# Mutating a minibinder against a Nitratireductor HD domain-containing protein

Target, an HD domain-containing protein from Nitratireductor (possibly one domain of it): MNPFQQMIVLQAEAVATVAHSAIGQKRRYTDEPYINHPRAVVELVKQAKDVDHEMIAAAWMHDVLEDTHVTHEQIHDWFGPGIYKMVADLTNCPLELGNRQTRFEINRDRLAISSPRVKTIKVCDLIHNTSSIVEHDPKFAKLYLKEKRELLEVALREADLCLWAQAYGMVQ

Starting design, a 64-residue minibinder: QDIVERMKKVFSKLNKKEARKSLKRWERIYKWMKELSDELGSEEAEELVEEFDKEFEKYYKLAK

Modelled complex:
């Protein structure tokens, strides 16, 4: 990664750090600063065979549209259409669109037509979330694991192979 | 805050054209951070804003 690309990634990290901190967001179950989740996802994404700086920037900001006051227009203005498209594809549909099953299907179908780069980031997101949920919320884990197994099988197969296999092993 | 130190280190490696582009992007982000930090009182945002204010003149001269 050249210095210009490193600066883009650092600026994305700064946006995510400020955005999540400004709303006082904490990681569910551990109550740690929320930024530790994007940080962990970024470290997984860096293991992908064909990782690029846009993937790393998108991984930093992957929850920013969903959870914070940052807007679609701001990400597009700051980082351009390529990074914006990846963040948007990683953003879950609004809660008001339906019940849990309906929202799962909408999100699955959006991810199914997303790029391999987006699918790789989503796989890394699943790896980090799965370990936390299994440890801290075993009742919910049954439903979570079933949903994520389907997501990996139906929508995410074109992700980085090693990361996909890791995620798939965790959700059995 | 180590992100400010990492940004300073990487910025020093940019050529003039790259520095100008990076600074223009950062100025828009920084404006948003300052407004948000002032409104919501985020300690992390305040630290980033303060460190960048300290270094702003240096980066501006590099970007020109």
């Amino acid at each position: 990664m050249n210095p210009f690309q490193q600066m883009i990634v650092l600026q994305a990290e700064a946006v995510a750090t400020v955005a999540h901190s400004a709303i006082g967001q904490k990681r569910r179950y551990t109550d740690e600063p929320y930024i530790n989740h994007p940080r962990a996802v970024v470290e997984l994404v860096k293991q992908a065979k064909d990782v690029d700086h846009e993937m790393i920037a998108a991984a930093w900001m992957h929850d920013v549209l969903e959870d914070t006051h940052v807007t679609h227009e701001q990400i597009h203005d700051w980082f351009g259409p390529g990074i914006y498209k990846m963040v948007a594809d990683l953003t879950n549909c609004p809660l008001e669109l339906g019940n849990r099953q309906t929202r799962f299907e909408i999100n699955r179908d959006r991810l199914a037509i997303s790029s391999p780069r987006v699918k790789t980031i989503k796989v890394c997101d699943l790896i980090h979330n799965t370990s936390s949920i299994v440890e801290h919320d075993p009742k919910f884990a049954k439903l979570y694991l079933k949903e994520k197994r389907e997501l990996l099988e139906v929508a995410l197969r074109e992700a980085d192979l090693c990361l996909w296999a890791q995620a798939y092993g965790m959700v059995q | 805050q180590d992100i400010v130190e990492r940004m300073k280190k990487v910025f020093s490696k940019l050529n003039k054209k790259e520095a100008r582009k990076s600074l223009k992007r950062w100025e828009r982000i920084y404006k948003w951070m300052k407004e948000l930090s002032d409104e919501l009182g985020s300690e992390e945002a305040e630290e980033l804003v303060e460190e960048f204010d300290k270094e702003f003149e240096k980066y501006y001269k590099l970007a020109k």

The target site is largely helical, running from P3 to A22 and taking in H69, V70, W78 and F79. It mixes nonpolar side chains with polar ones such as Q11, E13 and S21. The binder meets it with three helices.

Every structure here, and every verdict on whether binding rises, falls or holds, is computed rather than measured. Each variant mutates the best design so far and is compared with it, and its mutations carry forward only if it scores higher. Mutated positions always belong to the binder.

## L14V/S22Y/W26Y

What follows from a shorter loop residue and two tyrosines in helix 2?

Prediction: The variant scores below the starting design. Y22 reaches target F4 and M7 but gives up serine's backbone hydrogen bond to target Q11. V14 loses target F4, and Y26 loses target A14. The new contacts apparently do not repay these losses.

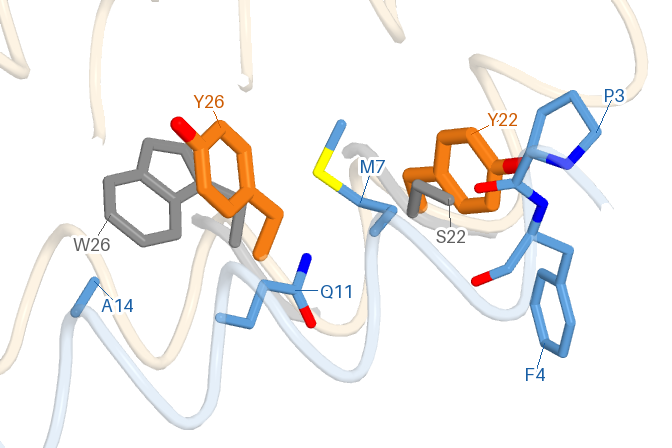
S22Y and W26Y near target F4, M7, Q11 and A14, with old side chains gray, new ones orange and target residues blue. Here and below, any dashes link polar atoms that lie close in one sampled model; the text counts only contacts that most of the models share.

## M7A/R25F

How do alanine in helix 1 and phenylalanine in helix 2 fare?

Prediction: This pair also scores below the start. A7 only grazes target M7 and L10, which methionine covered. F25 still lies against target Q11, W78 and F79, but its ring cannot make arginine's hydrogen bonds to Q11 and the W78 backbone. Either loss could matter.

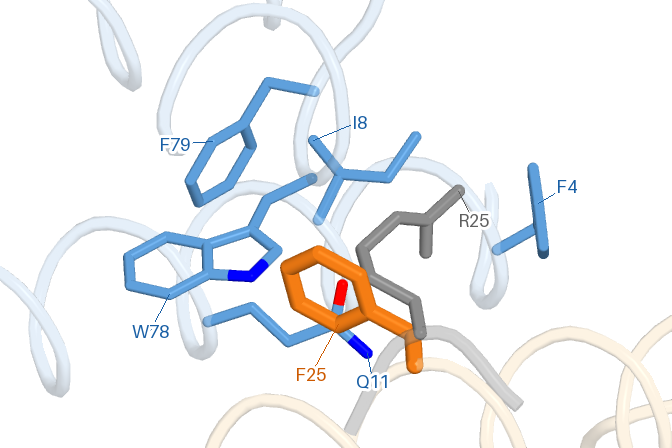
R25F beside target Q11, W78 and F79.

## L14V/W26Q/S42Q

What happens with valine at 14 and glutamines at 26 and 42?

Prediction: The score falls below the start's. V14 again loses target F4, while Q42, like serine, touches target A22. Q26 hydrogen-bonds to target Q11, perhaps a poor trade for a ring resting against Q11 and A14.

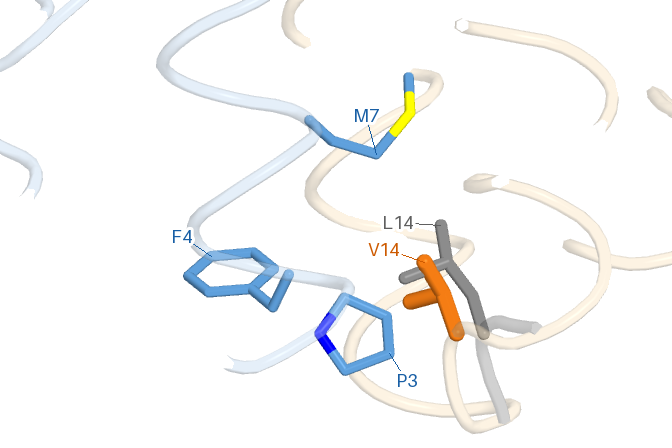
L14V near target P3, F4 and M7.

## I29V/A45P

What about valine in helix 2 with proline in helix 3?

Prediction: The starting design scores above this variant. V29, a carbon shorter than isoleucine, keeps target V15 and W78 but loses F79. P45 sits more fully against target V18, although proline lacks a backbone NH and may strain the helix.

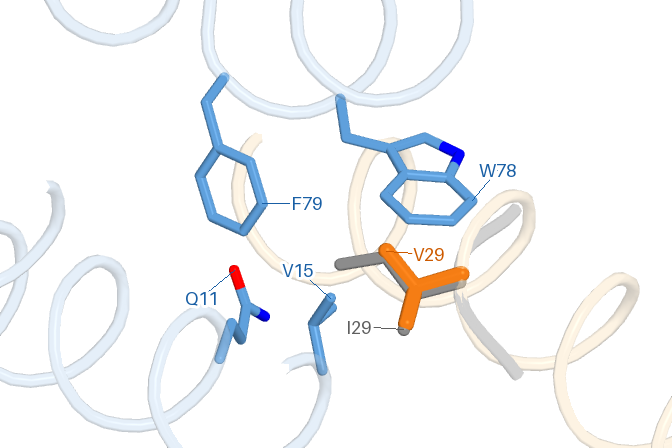
I29V among target V15, W78 and F79.

## M7V/L14T/L48N

How does the binder respond to valine at 7 and polar residues at 14 and 48?

Prediction: It scores about level with the start, in a shifted pose. V7 meets target P3 instead of M7 and L10, and T14 leaves the interface. N48 trades target V18 for T17 and a hydrogen bond to S21. Gains and losses may cancel, and the starting design stays.

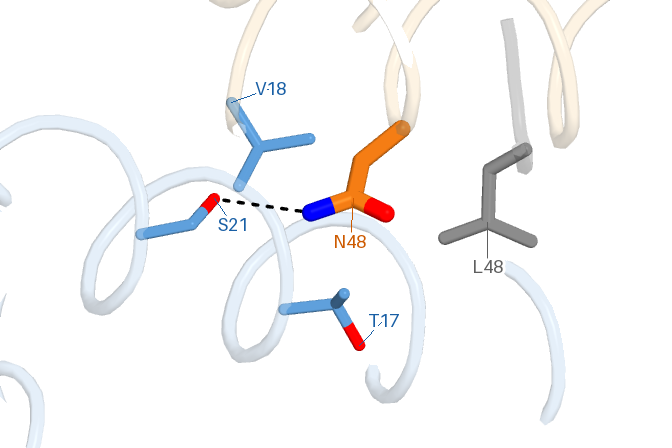
L48N near target T17, V18 and S21, with the old binder laid onto the new pose.

## L23A/Y59I

What comes of smaller side chains at 23 in helix 2 and 59 in helix 3?

Prediction: The variant scores above the start and becomes the best design so far. Neither position holds a lasting contact with the target, before or after. Elsewhere, binder L36 gains target H69, binder S42 hydrogen-bonds to the target S21 backbone, and binder A45 meets target A22. The helices may settle differently, but the contacts do not show why.

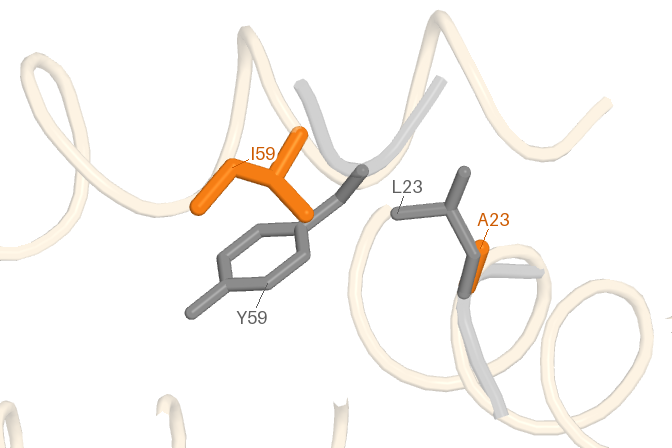
L23A and Y59I, with no target residue close enough to draw.

## I29A/L48A/Y60E

What do two alanines and a glutamate in helix 3 do?

Prediction: The result is far below the best design so far. A29 keeps target W78 but loses V15 and F79, and A48 hardly reaches target V18. Binder W32 also loses target V15 and V18, while position 60 remains off the interface. Thinner cover over this nonpolar patch is a likely cause.

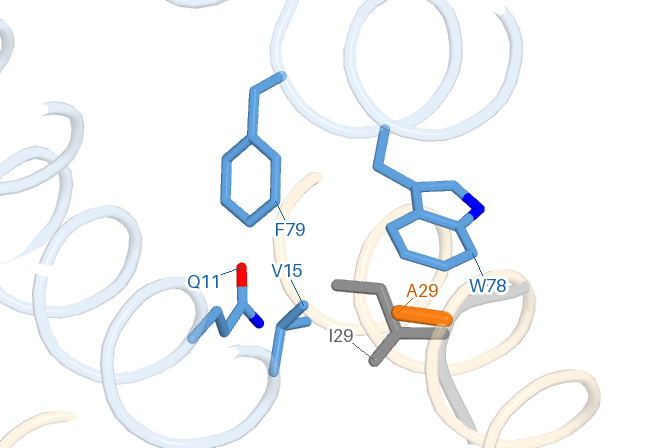
I29A facing target V15, W78 and F79.

## I3L/K21E

How do an isomer swap in helix 1 and a charge reversal in helix 2 compare?

Prediction: The score is essentially unchanged, so neither is kept. L3 adds target L10 to isoleucine's contacts with E13 and A14. E21 touches target F4 as lysine did, suggesting that this contact depends little on charge.

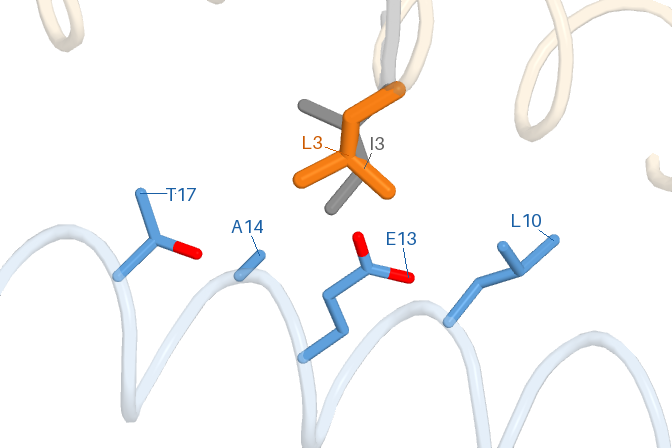
I3L beside target L10, E13 and A14.

## V10T/K21E

What if that charge reversal comes with threonine in helix 1?

Prediction: This variant ties, roughly, with the best design so far and is set aside. Threonine is branched like valine and preserves its contacts with target P3, Q6, M7 and L10, so shape may be what counts. E21 again meets target F4.

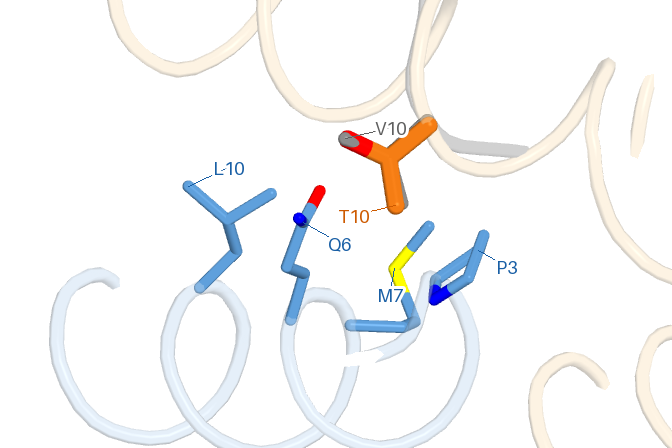
V10T among target P3, Q6, M7 and L10.

## I3L/K13M

What does leucine at 3 do alongside an uncharged residue at 13?

Prediction: The score holds about steady, and neither mutation carries forward. L3 again adds target L10. Methionine rests against target P3 as lysine did, so that contact seems not to need a charge.

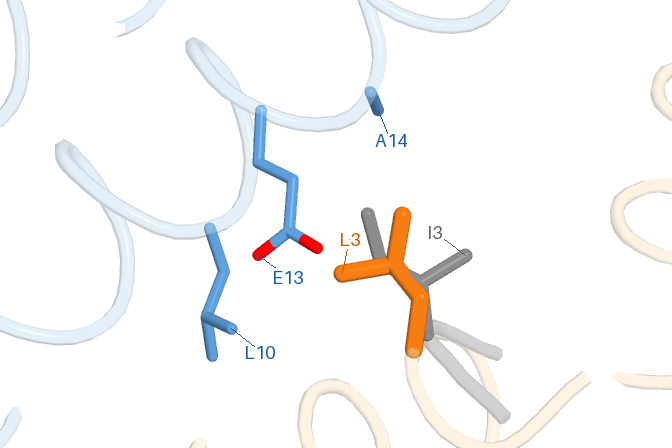
I3L next to target L10, E13 and A14.

## W26F/K64Q

How does a smaller ring at 26 fare with glutamine at the binder's tail?

Prediction: It scores on a par with the best design so far, which stays. F26 keeps target Q11 and loses A14, and position 64 stays clear of the target. Y26 lost A14 too, so that loss alone probably does not explain its variant's lower score.

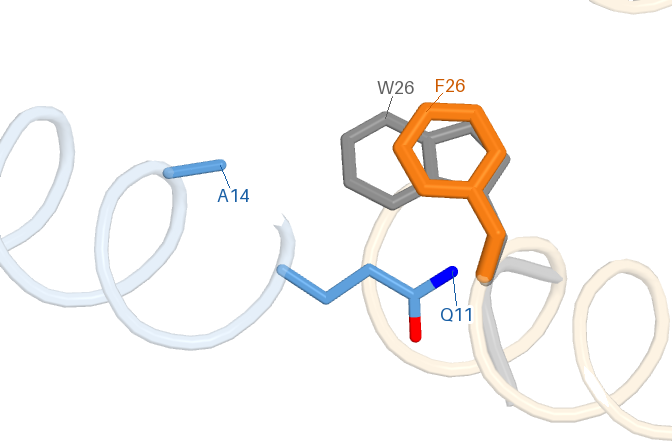
W26F by target Q11 and A14.

## L14I/R25Y/L36W

What follows from isoleucine in the loop and two aromatic residues in helix 2?

Prediction: The variant lands far below the best design so far. Y25 loses arginine's hydrogen bonds and only brushes target Q11 and W78. I14 exchanges target P3 and F4 for M7, while W36 keeps leucine's partners, target A22 and H69. Both replacements of R25 occur in lower-scoring variants, suggesting that its reach and hydrogen bonding matter.

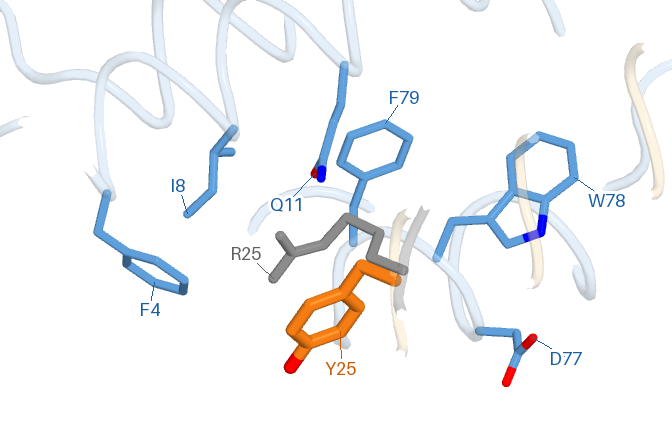
R25Y near target Q11, W78 and F79.

## R6Y/F52L

What happens when helix 1 gains a ring and helix 3 loses one?

Prediction: The pair scores below the best design so far. Y6 still touches target L10, but neutral tyrosine cannot form arginine's salt bridge with target E13. L52 loses phenylalanine's contact with target A14. Either could account for the drop.

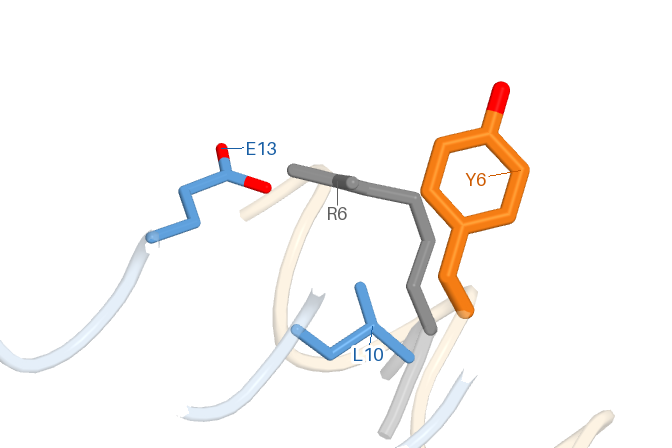
R6Y beside target L10 and E13.

## M7I/W26S/W32L

How does the design respond to isoleucine at 7 and the replacement of two tryptophans?

Prediction: Its score drops far below the best design so far. I7 keeps target L10 and adds M7. S26 hydrogen-bonds to target Q11 but loses A14, and L32 retains target W78 while losing V15, V18, A19 and V70. Removing both large rings may leave too little buried surface.

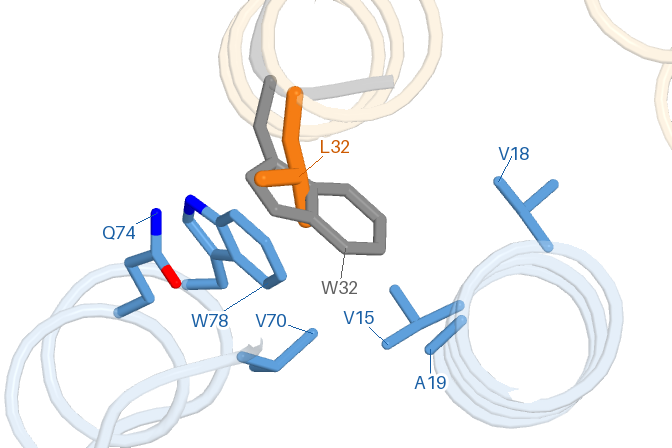
W32L near target V15, V18, A19, V70 and W78.

## F11M/R28V/W32V

What about methionine in helix 1 with two valines in helix 2?

Prediction: This variant scores above the best design so far and replaces it. M11 makes only glancing contact with target M7, where phenylalanine rested. V28 exchanges a salt bridge and hydrogen bond with target D77 for contact with W78. V32 keeps only target W78, which binder M33 now reaches too.

A nonpolar cluster around that ring may be the benefit. L32 lost the same contacts as V32, so the previous drop may owe more to its companion mutations.

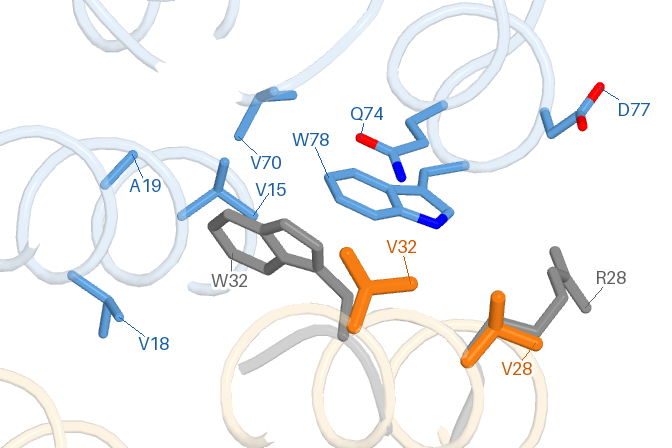
W32V and R28V around target V18, V70, D77 and W78.

## V10T/V32W

What if tryptophan returns to 32, with threonine at 10?

Prediction: The variant scores below the new best design so far. T10 keeps valine's partners. W32 regains target V15, A19 and V70, but binder V28 and M33 lose target W78, and binder A45 loses its backbone hydrogen bond to target S21. V10T appeared harmless earlier, so tryptophan is the likelier cause.

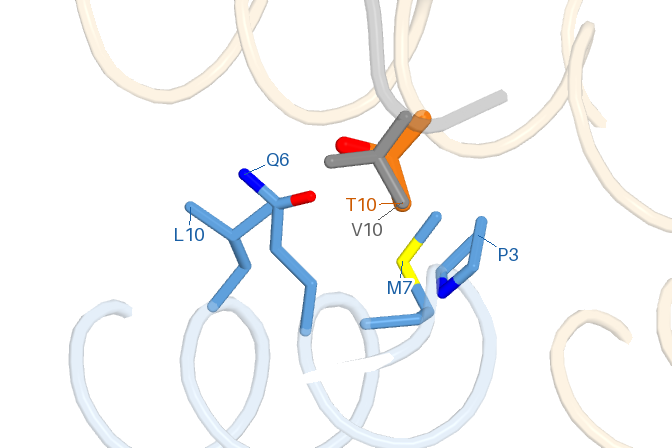
V10T against target P3, Q6, M7 and L10.

## I3L/V28R/V32W

What if both 28 and 32 revert, with leucine at 3?

Prediction: The best design so far scores above this variant. L3 adds target A14, R28 restores the salt bridge with target D77, and W32 spreads across its old patch. However, binder M33 loses target W78 and binder A45 loses target S21. Tryptophan's bulk may again hinder its neighbours' fit.

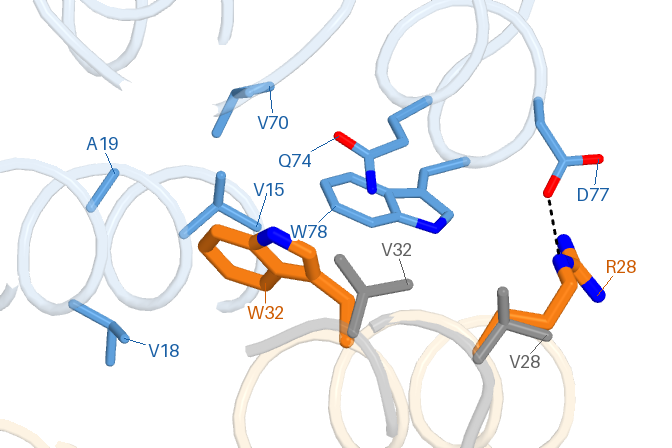
V32W and V28R near target V15, V18, D77 and W78.

## I3L/A45V

What does leucine at 3 do when paired with valine in helix 3?

Prediction: The score sinks far below the best design so far. L3 swaps target L10 for A14. V45 still touches target S21 and A22, but binder positions 45 and 42 both lose their hydrogen bonds to S21. Since I3L appeared in two level variants, crowding by valine is the likelier explanation.

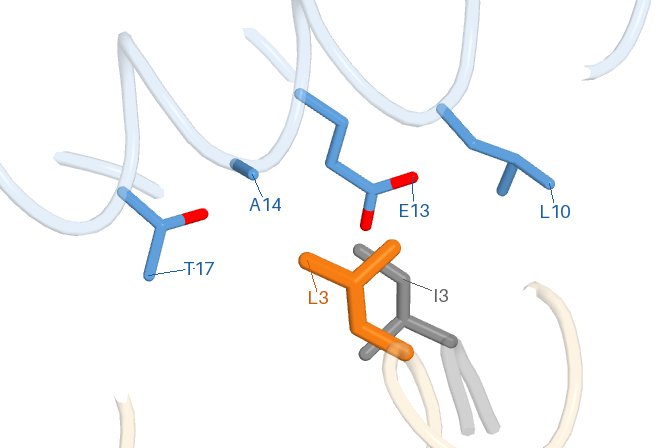
I3L near target L10, E13 and A14.

## What this target wants from a binder

The overall best design carries F11M/L23A/R28V/W32V/Y59I. It scores far above the start, and its interface is predicted with confidence.

Final design: QDIVERMKKVMSKLNKKEARKSAKRWEVIYKVMKELSDELGSEEAEELVEEFDKEFEKIYKLAK

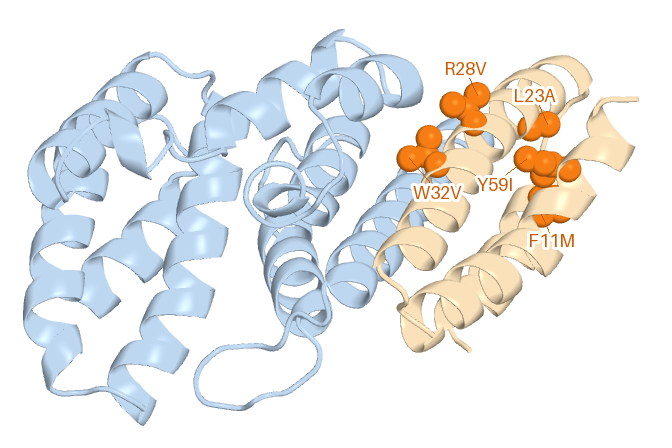
The whole final complex, with the target pale blue, the binder pale orange and side chains that differ from the start as orange spheres.

No variant tests a mutation alone, so these preferences are inferences. The predictions favor a nonpolar cluster around target W78, built from binder V28, I29, V32 and M33, with I29 long enough to reach target V15. They also favor arginine at binder 25, hydrogen-bonding to target Q11 and the W78 backbone, and at binder 6, pairing with target E13. Binder 26 suits tryptophan or phenylalanine against target Q11.

Near target S21 and A22, the predictions favor a small alanine at binder 45, with the hydrogen bonds from 42 and 45 intact. Binder V10 covers target P3, Q6, M7 and L10, while binder F52 and F56 add aromatic contacts along target M7 to V18. Binder positions 3, 10, 13 and 21 appear tolerant of the swaps tried.

The predictions argue against shortening I29, putting rings in place of R6 or R25, using glutamine or serine at 26, and placing valine or proline at 45. They also favor valine over tryptophan at 32 in the final design, even though tryptophan touches more of the target.